Client: My target is a CDC48 N-terminal subdomain domain-containing protein from Thermoprotei, possibly just one domain of it.

Target sequence: MYVVSEKAAEEGKKRDIKALVAVIPPATQLRKREGPKVKERRIRVRLKPDIKEGELHISPSLAQELSIKEVAELSVPGKKKMRFKAVLDDKVPVNEVWVSEEVMKERGVADNTLATVRGA

Starting nanobody: QVQLVESGGGLVQPGGSLRLSCAASGFTVSRHNVGWFRQDPGKEREFVAALSAAFDSTAYADSVKGRFTISRDNAKNTLYLQMNNPKPEDTAVYYCARVRIEYGDDLIITGIYWGQGTQVTVSS

Computed backbone of the complex, before any changes:
């Protein structure tokens, strides 16, 4: 039995948040792929101001090496795993991945952080 | 400073059309998840439409599908809601929002930035 009692304004804002999550379509496109995935690589995470929330830009050669087609998973030490839409971008060096500066700073991830990237 | 300013509300006749605008400052609309919500007095705010950043895809509440269209103009940094064939039940205060989402094992909203709202009244 669960009894939740909160201030009306704060409870209303929490419910609005949940409703939005249920209807934003990218969730299903970012779900973890099933099956064995063993290839991963340590790389530098670079923060770029012009990259969209939810995207991870990666060189085509590294994506091919790691069998990344649609979704990339990023593991930063001390943080929960994050999933992104993989965007193949010739400008990205093979030893880097590029992500949104604003989003990652909010998550406490510094520019040039070492992390692990893999297909999901 | 993130700001969202709605405009274009007003009185509209059933079967007509109205376009709401949301001017954004402090962030780039095309790089973030954005949407429209609405609220009747005394009721909870309800979802109307959303536009995802990463997938450039749209979602709509069932009650507005086929009638409302969300879009953006990147040059003006502005989000729109085109309301075609409005009905009296679409009468509400409409809010523009920027939604921050964390994608992991679960989908988590980590923040919402709201506009001030604009009144739409569909005459009966």
């Amino acid at each position: 039995m669960y009894v939740v009692s909160e201030k009306a304004a704060e409870e209303g804002k929490k419910r609005d948040i949940k409703a939005l999550v249920a209807v934003i379509p990218p969730a299903t496109q970012l779900r973890k792929r099933e099956g064995p995935k063993v290839k991963e690589r340590r790389i530098r995470v670079r923060l770029k101001p012009d990259i969209k929330e939810g995207e991870l830009h990666i060189s085509p050669s590294l994506a091919q090496e790691l069998s990344i087609k649609e979704v990339a998973e990023l593991s930063v030490p001390g943080k929960k795993k994050m999933r992104f839409k993989a965007v193949l971008d010739d400008k990205v060096p093979v030893n880097e991945v590029w992500v949104s500066e604003e989003v990652m700073k909010e998550r406490g991830v510094a520019d040039n952080t070492l992390a692990t990237v893999r297909g999901a | 400073q993130v700001q969202l300013v709605e405009s274009g509300g007003g009185l509209v006749q059933p079967g007509g059309s109205l376009r709401l605008s949301c001017a954004a400052s402090g962030f780039t609309v095309s790089r973030h998840n954005v949407g429209w919500f609405r609220q009747d007095p005394g009721k909870e705010r309800e979802f109307v439409a959303a536009l995802s950043a990463a997938f450039d895809s749209t979602a709509y509440a069932d009650s507005v599908k086929g009638r409302f269209t969300i879009s953006r103009d990147n040059a003006k940094n502005t989000l729109y809601l085109q309301m075609n064939n409005p009905k009296p039940e679409d009468t509400a205060v409409y809010y523009c929002a920027r939604v921050r989402i964390e994608y992991g094992d679960d989908l988590i909203i980590t923040g919402i930035y709201w506009g001030q709202g604009t009144q739409v009244t569909v005459s009966s």

Where does the nanobody sit?

Consultant: On a mixed surface, with target L20, V21 and P26 offering nonpolar contact, E53, E102 and E106 negative charge, and R83 and R107 positive charge. The structures are computer models, and all effects on binding are predicted from them rather than measured.

Client: What happens with R31→G in CDR1, S52→T in CDR2 and R98→L in CDR3?

Consultant: The mutant ranks far worse than the start. Binder R31 originally lies against target D50 and K52, S52 grazes target P26, and R98 forms a salt bridge with target E102. No reliable pose emerges afterward. Losing the arginine contacts is a plausible cause, but the changes cannot be separated.

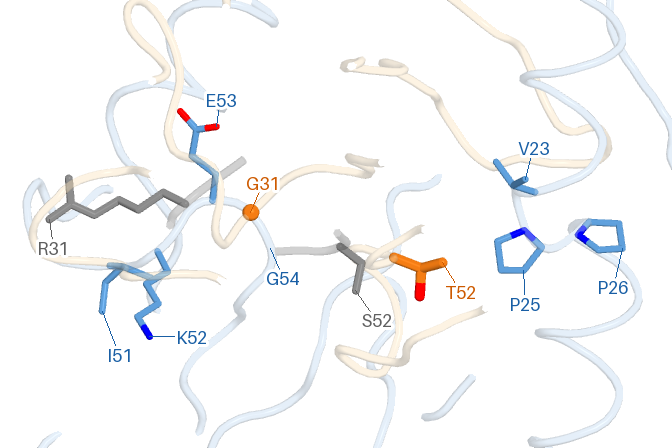
R31→G and S52→T near target P26, K52 and E53, with old side chains gray, new ones orange and target residues blue. Each close-up shows one of several predicted models, with close polar atoms joined by dashes; some don't hold up in repeat predictions, and the text doesn't count them.

Client: And F55→V in CDR2?

Consultant: Predicted affinity is far lower. The phenylalanine rests against target P26, Q29, L30 and K85, whereas the valine mutant cannot be placed with confidence. A short, branched side chain probably cannot cover the surface that the ring does.

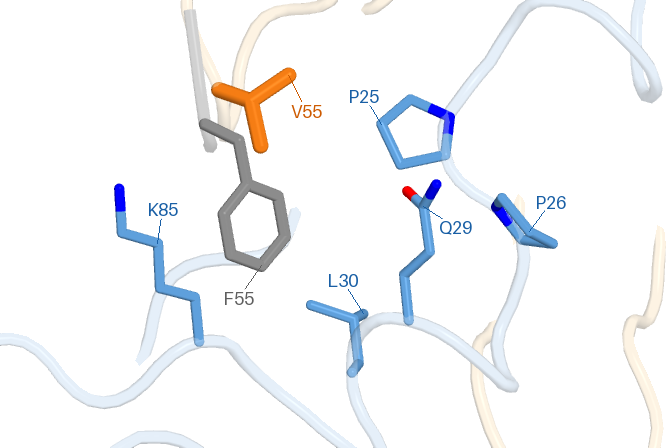
F55→V with target P26, Q29, L30 and K85.

Client: How about N33→S, T58→V and R100→Y, one in each CDR?

Consultant: That ranks worse than the start. Binder S33 gains a hydrogen bond to target E53, while position 58 makes no lasting contact either way. In a shifted pose, binder Y100 leans on target E53 and R107, replacing the arginine's salt bridges to target E102 and E106. The new contacts may not repay the lost charge pairing.

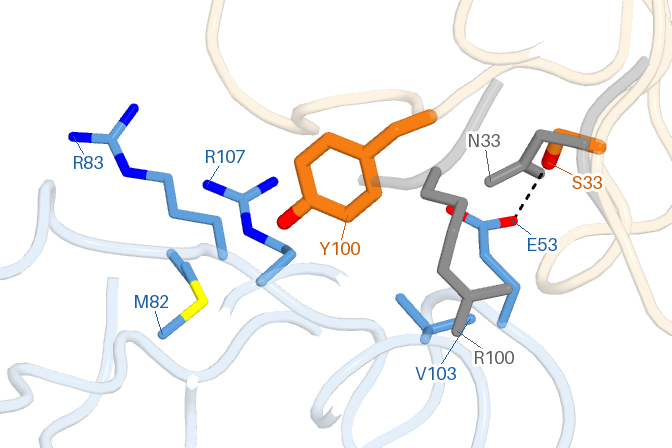
R100→Y and N33→S near target E53 and R107, with the old binder laid onto the new pose.

Client: What does S30→V do in CDR1?

Consultant: The ranking is essentially unchanged. Either side chain only brushes target K52, so extra nonpolar surface seems to have little to act on. The start remains the best design so far.

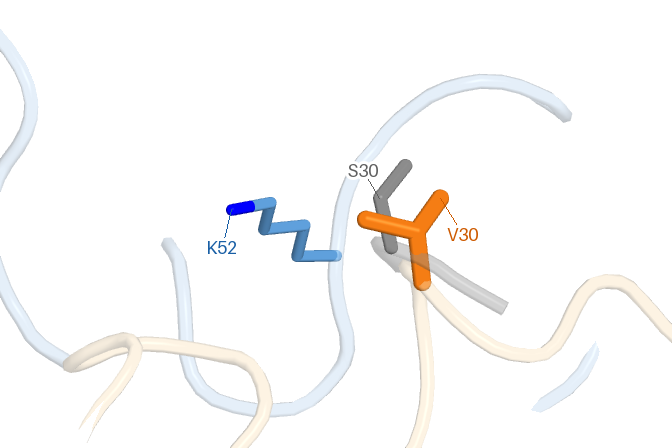
S30→V beside target K52.

Client: And G111→Y in CDR3?

Consultant: This is expected to help, and it carries forward. The glycine has no stable contact, but tyrosine lies against target V4 and E106 and hydrogen-bonds to the latter. A ring with a hydroxyl seems suited to this partly nonpolar, partly acidic spot. The pose also shifts, giving binder R100 a salt bridge to target E53, though some packing elsewhere is lost.

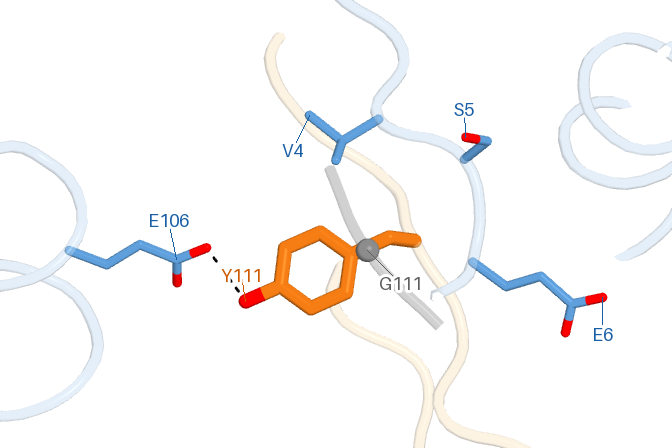
G111→Y with target V4 and E106.

Client: On that design, what about R31→G with R100→T?

Consultant: A large predicted loss. Beforehand, binder R31 contacts target D50 and K52, and R100 pairs with target E53 and E106. The mutant has no trustworthy pose. Threonine cannot supply that charge and glycine may loosen CDR1, so either could contribute.

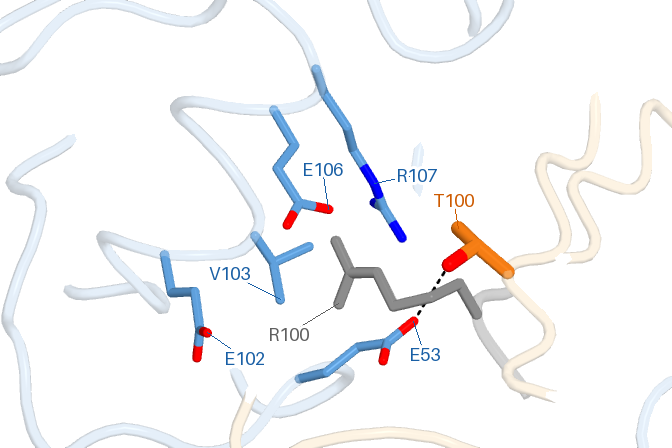
R100→T with target E53, E102 and E106.

Client: And S52→E with R100→K?

Consultant: It is predicted to bind far more weakly than the best design so far. The nanobody adopts a different pose: position 52 leaves target P25 and P26 and just skims target R31, while binder K100 only grazes target E53 and R107, without the salt bridges. Lysine may lack the necessary hydrogen-bonding geometry, or glutamate may fit poorly beside the prolines.

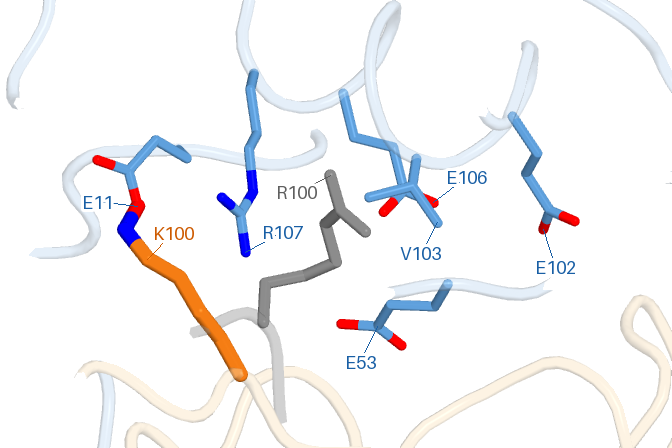
R100→K with target E53, E106 and R107.

Client: What about A53→L in CDR2 and Y113→F in CDR3?

Consultant: Together they rank far worse. Binder A53 sits against target K52 and hydrogen-bonds to it through its backbone, while Y113 hardly reaches target K7. Leucine might crowd that close approach, but there is no dependable mutant pose to confirm it.

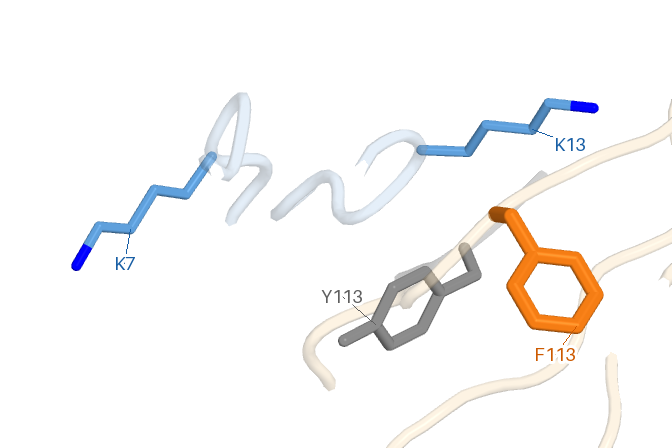
Y113→F near target K7 and K13.

Client: How do R98→N, Y103→F and L107→F fare, all in CDR3?

Consultant: They are expected to hurt a great deal. Position 98 loses its salt bridge to target E102. As the pose shifts, the ring at 103 moves from target P26 and A27 to P25 and L30, keeping its backbone bond with target R83, and binder F107 picks up target V21. The missing charge pair may outweigh that added packing.

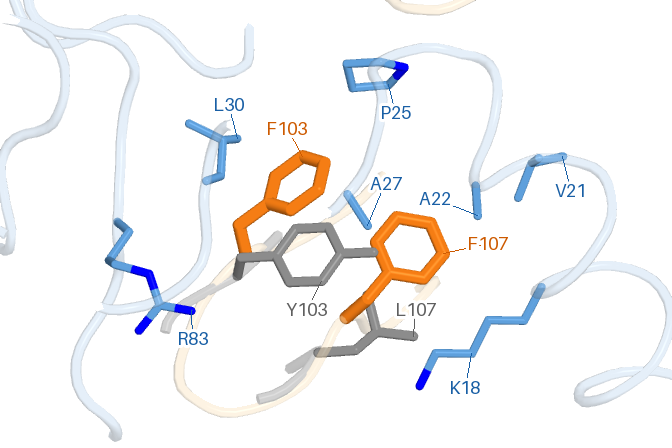
Y103→F and L107→F with target V21, P25, L30 and R83.

Client: And V99→I with G104→D, in the same loop?

Consultant: Predicted affinity is much lower. Position 99 swaps target V21 for L20 while keeping I24. Binder G104 only skirts target K81 to R83, whereas aspartate touches target K80 and pairs with R107. However, the pose shifts, breaking the bridges from binder R98 to target E102 and binder R100 to target E53. A new salt bridge can apparently cost more than it brings.

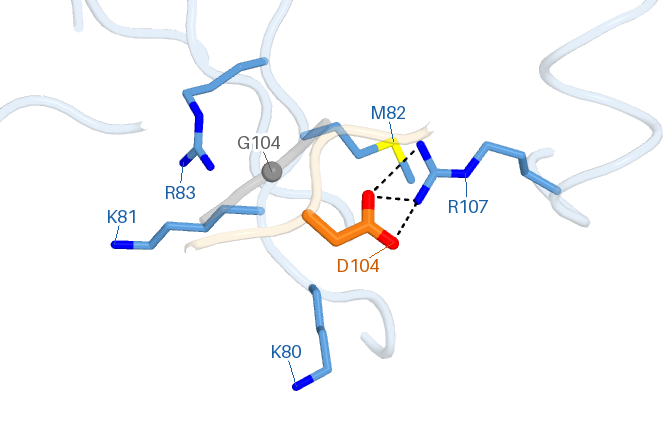
G104→D with target K80, R83 and R107.

Client: What about R98→Y with I101→V, also in CDR3?

Consultant: This mutant ranks far worse, with no credible pose. It removes the charge that pairs with target E102 and shortens a side chain resting on target I24. Either might matter. The best design so far still carries only G111→Y.

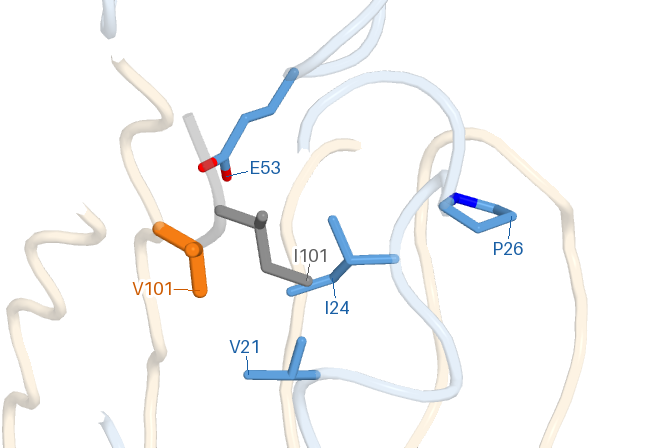
I101→V with target I24 and E53.

Client: And the CDR3 changes E102→D, I108→T and Y113→F?

Consultant: A predicted gain, and all three carry forward. Their own contacts do not explain it: binder 102 loses its salt bridge to target R107, 108 leaves target K80, and 113 loses its faint touch on target K7. The benefit may lie in the shifted pose, where binder N33 and Y103 gain hydrogen bonds to target E53. Since Y113→F is tolerated here, A53→L looks the likelier problem in the earlier pair.

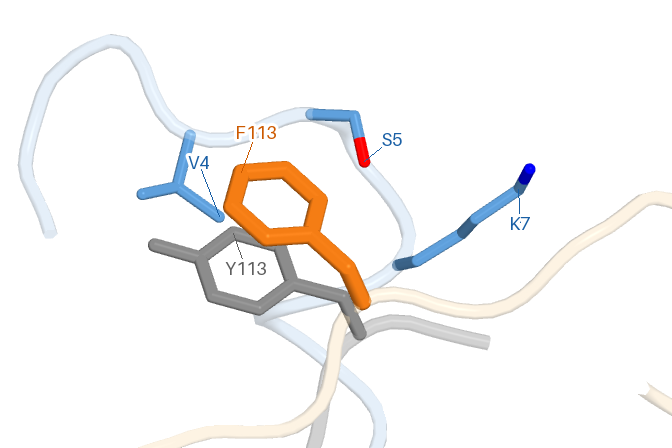
Y113→F near target V4, S5 and K7.

Client: What follows from R31→Q with Y103→W?

Consultant: The mutant is predicted to bind more tightly and becomes the best design so far. Glutamine keeps the arginine's contacts with target D50, K52 and E53, suggesting that charge is dispensable there. Binder Y103 touches target L30, E53, G54, M82, F84 and V103; after a pose shift, tryptophan spans target I24, P26, A27, V71, R83 and F84, keeping the backbone bond to R83. The broader ring plausibly suits this largely nonpolar patch, though neither change appears alone.

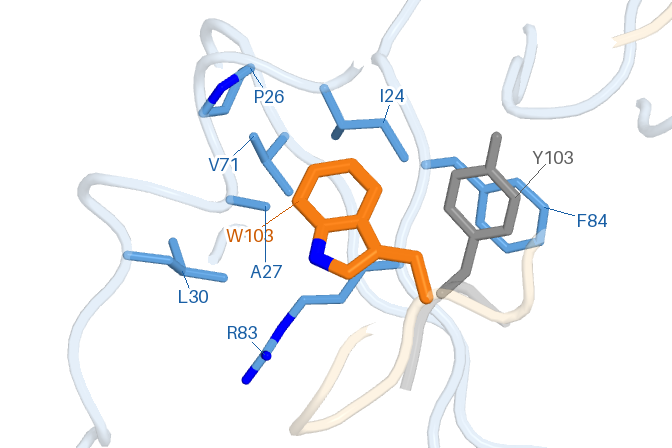
Y103→W with target I24, P26, A27, V71 and F84.

Client: How about A50→L in CDR2 and I109→F in CDR3?

Consultant: They rank far worse. Leucine turns a light touch on target V23 into packing, and either residue at 109 rests on target L20. Elsewhere, binder A53 loses its packing against target K52, as does binder L107 against target A27. Extra bulk may disturb the fit, but these modest differences hardly explain so large a drop.

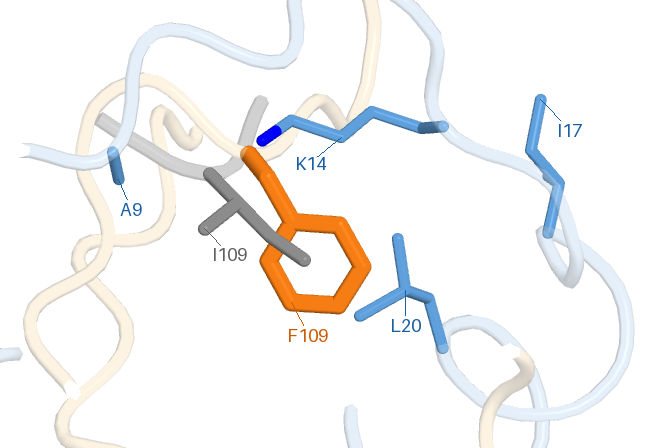
I109→F with target I17 and L20.

Client: And W103→Y with Y111→A?

Consultant: That brings a large predicted loss. In a shifted pose, tyrosine at 103 keeps a backbone hydrogen bond to target R83 but lacks the tryptophan's packing. Alanine at 111 gives up target E106 and only brushes target S5 and K7. Both losses probably contribute.

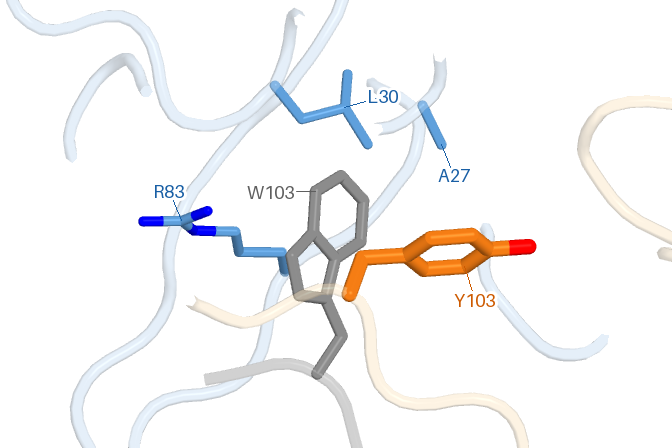
W103→Y near target A27, L30 and R83, with the old binder laid onto the new pose.

Client: Which design is best overall?

Consultant: The one carrying R31→Q, E102→D, Y103→W, I108→T, G111→Y and Y113→F. It ranks far better than the start, with a confidently predicted interface.

Its sequence: QVQLVESGGGLVQPGGSLRLSCAASGFTVSQHNVGWFRQDPGKEREFVAALSAAFDSTAYADSVKGRFTISRDNAKNTLYLQMNNPKPEDTAVYYCARVRIDWGDDLTITYIFWGQGTQVTVSS

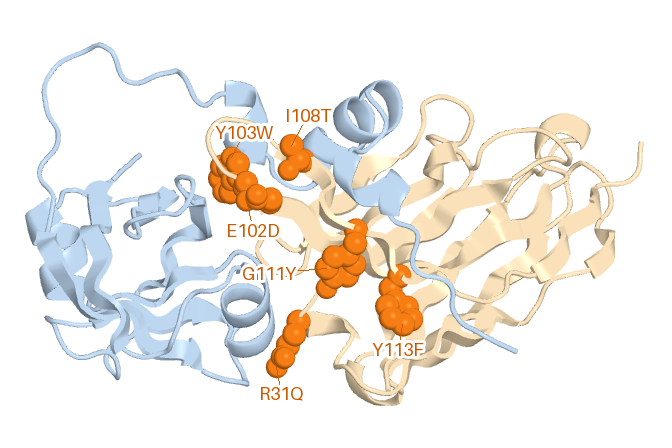
The final complex, with the target pale blue, the binder pale orange and side chains that differ from the start as orange spheres.

Client: So what does this target want from a binder?

Consultant: The predictions favor arginines at binder 98 and 100, facing the acidic patch of target E53, E102 and E106. Every mutant replacing either ranks worse, though always alongside other changes. They also favor aromatic rings: binder F55 over target P25 and P26, W103 across the patch around target I24 and F84, and Y111 against target E106. Of these, 55 and 111 have support from single changes. Binder 31 accommodates glutamine or arginine beside target D50 and K52.

The predictions argue against shrinking those rings and, less certainly, against glycine at binder 31, acidic residues at 52 or 104, and extra bulk at 50, 53 or 109.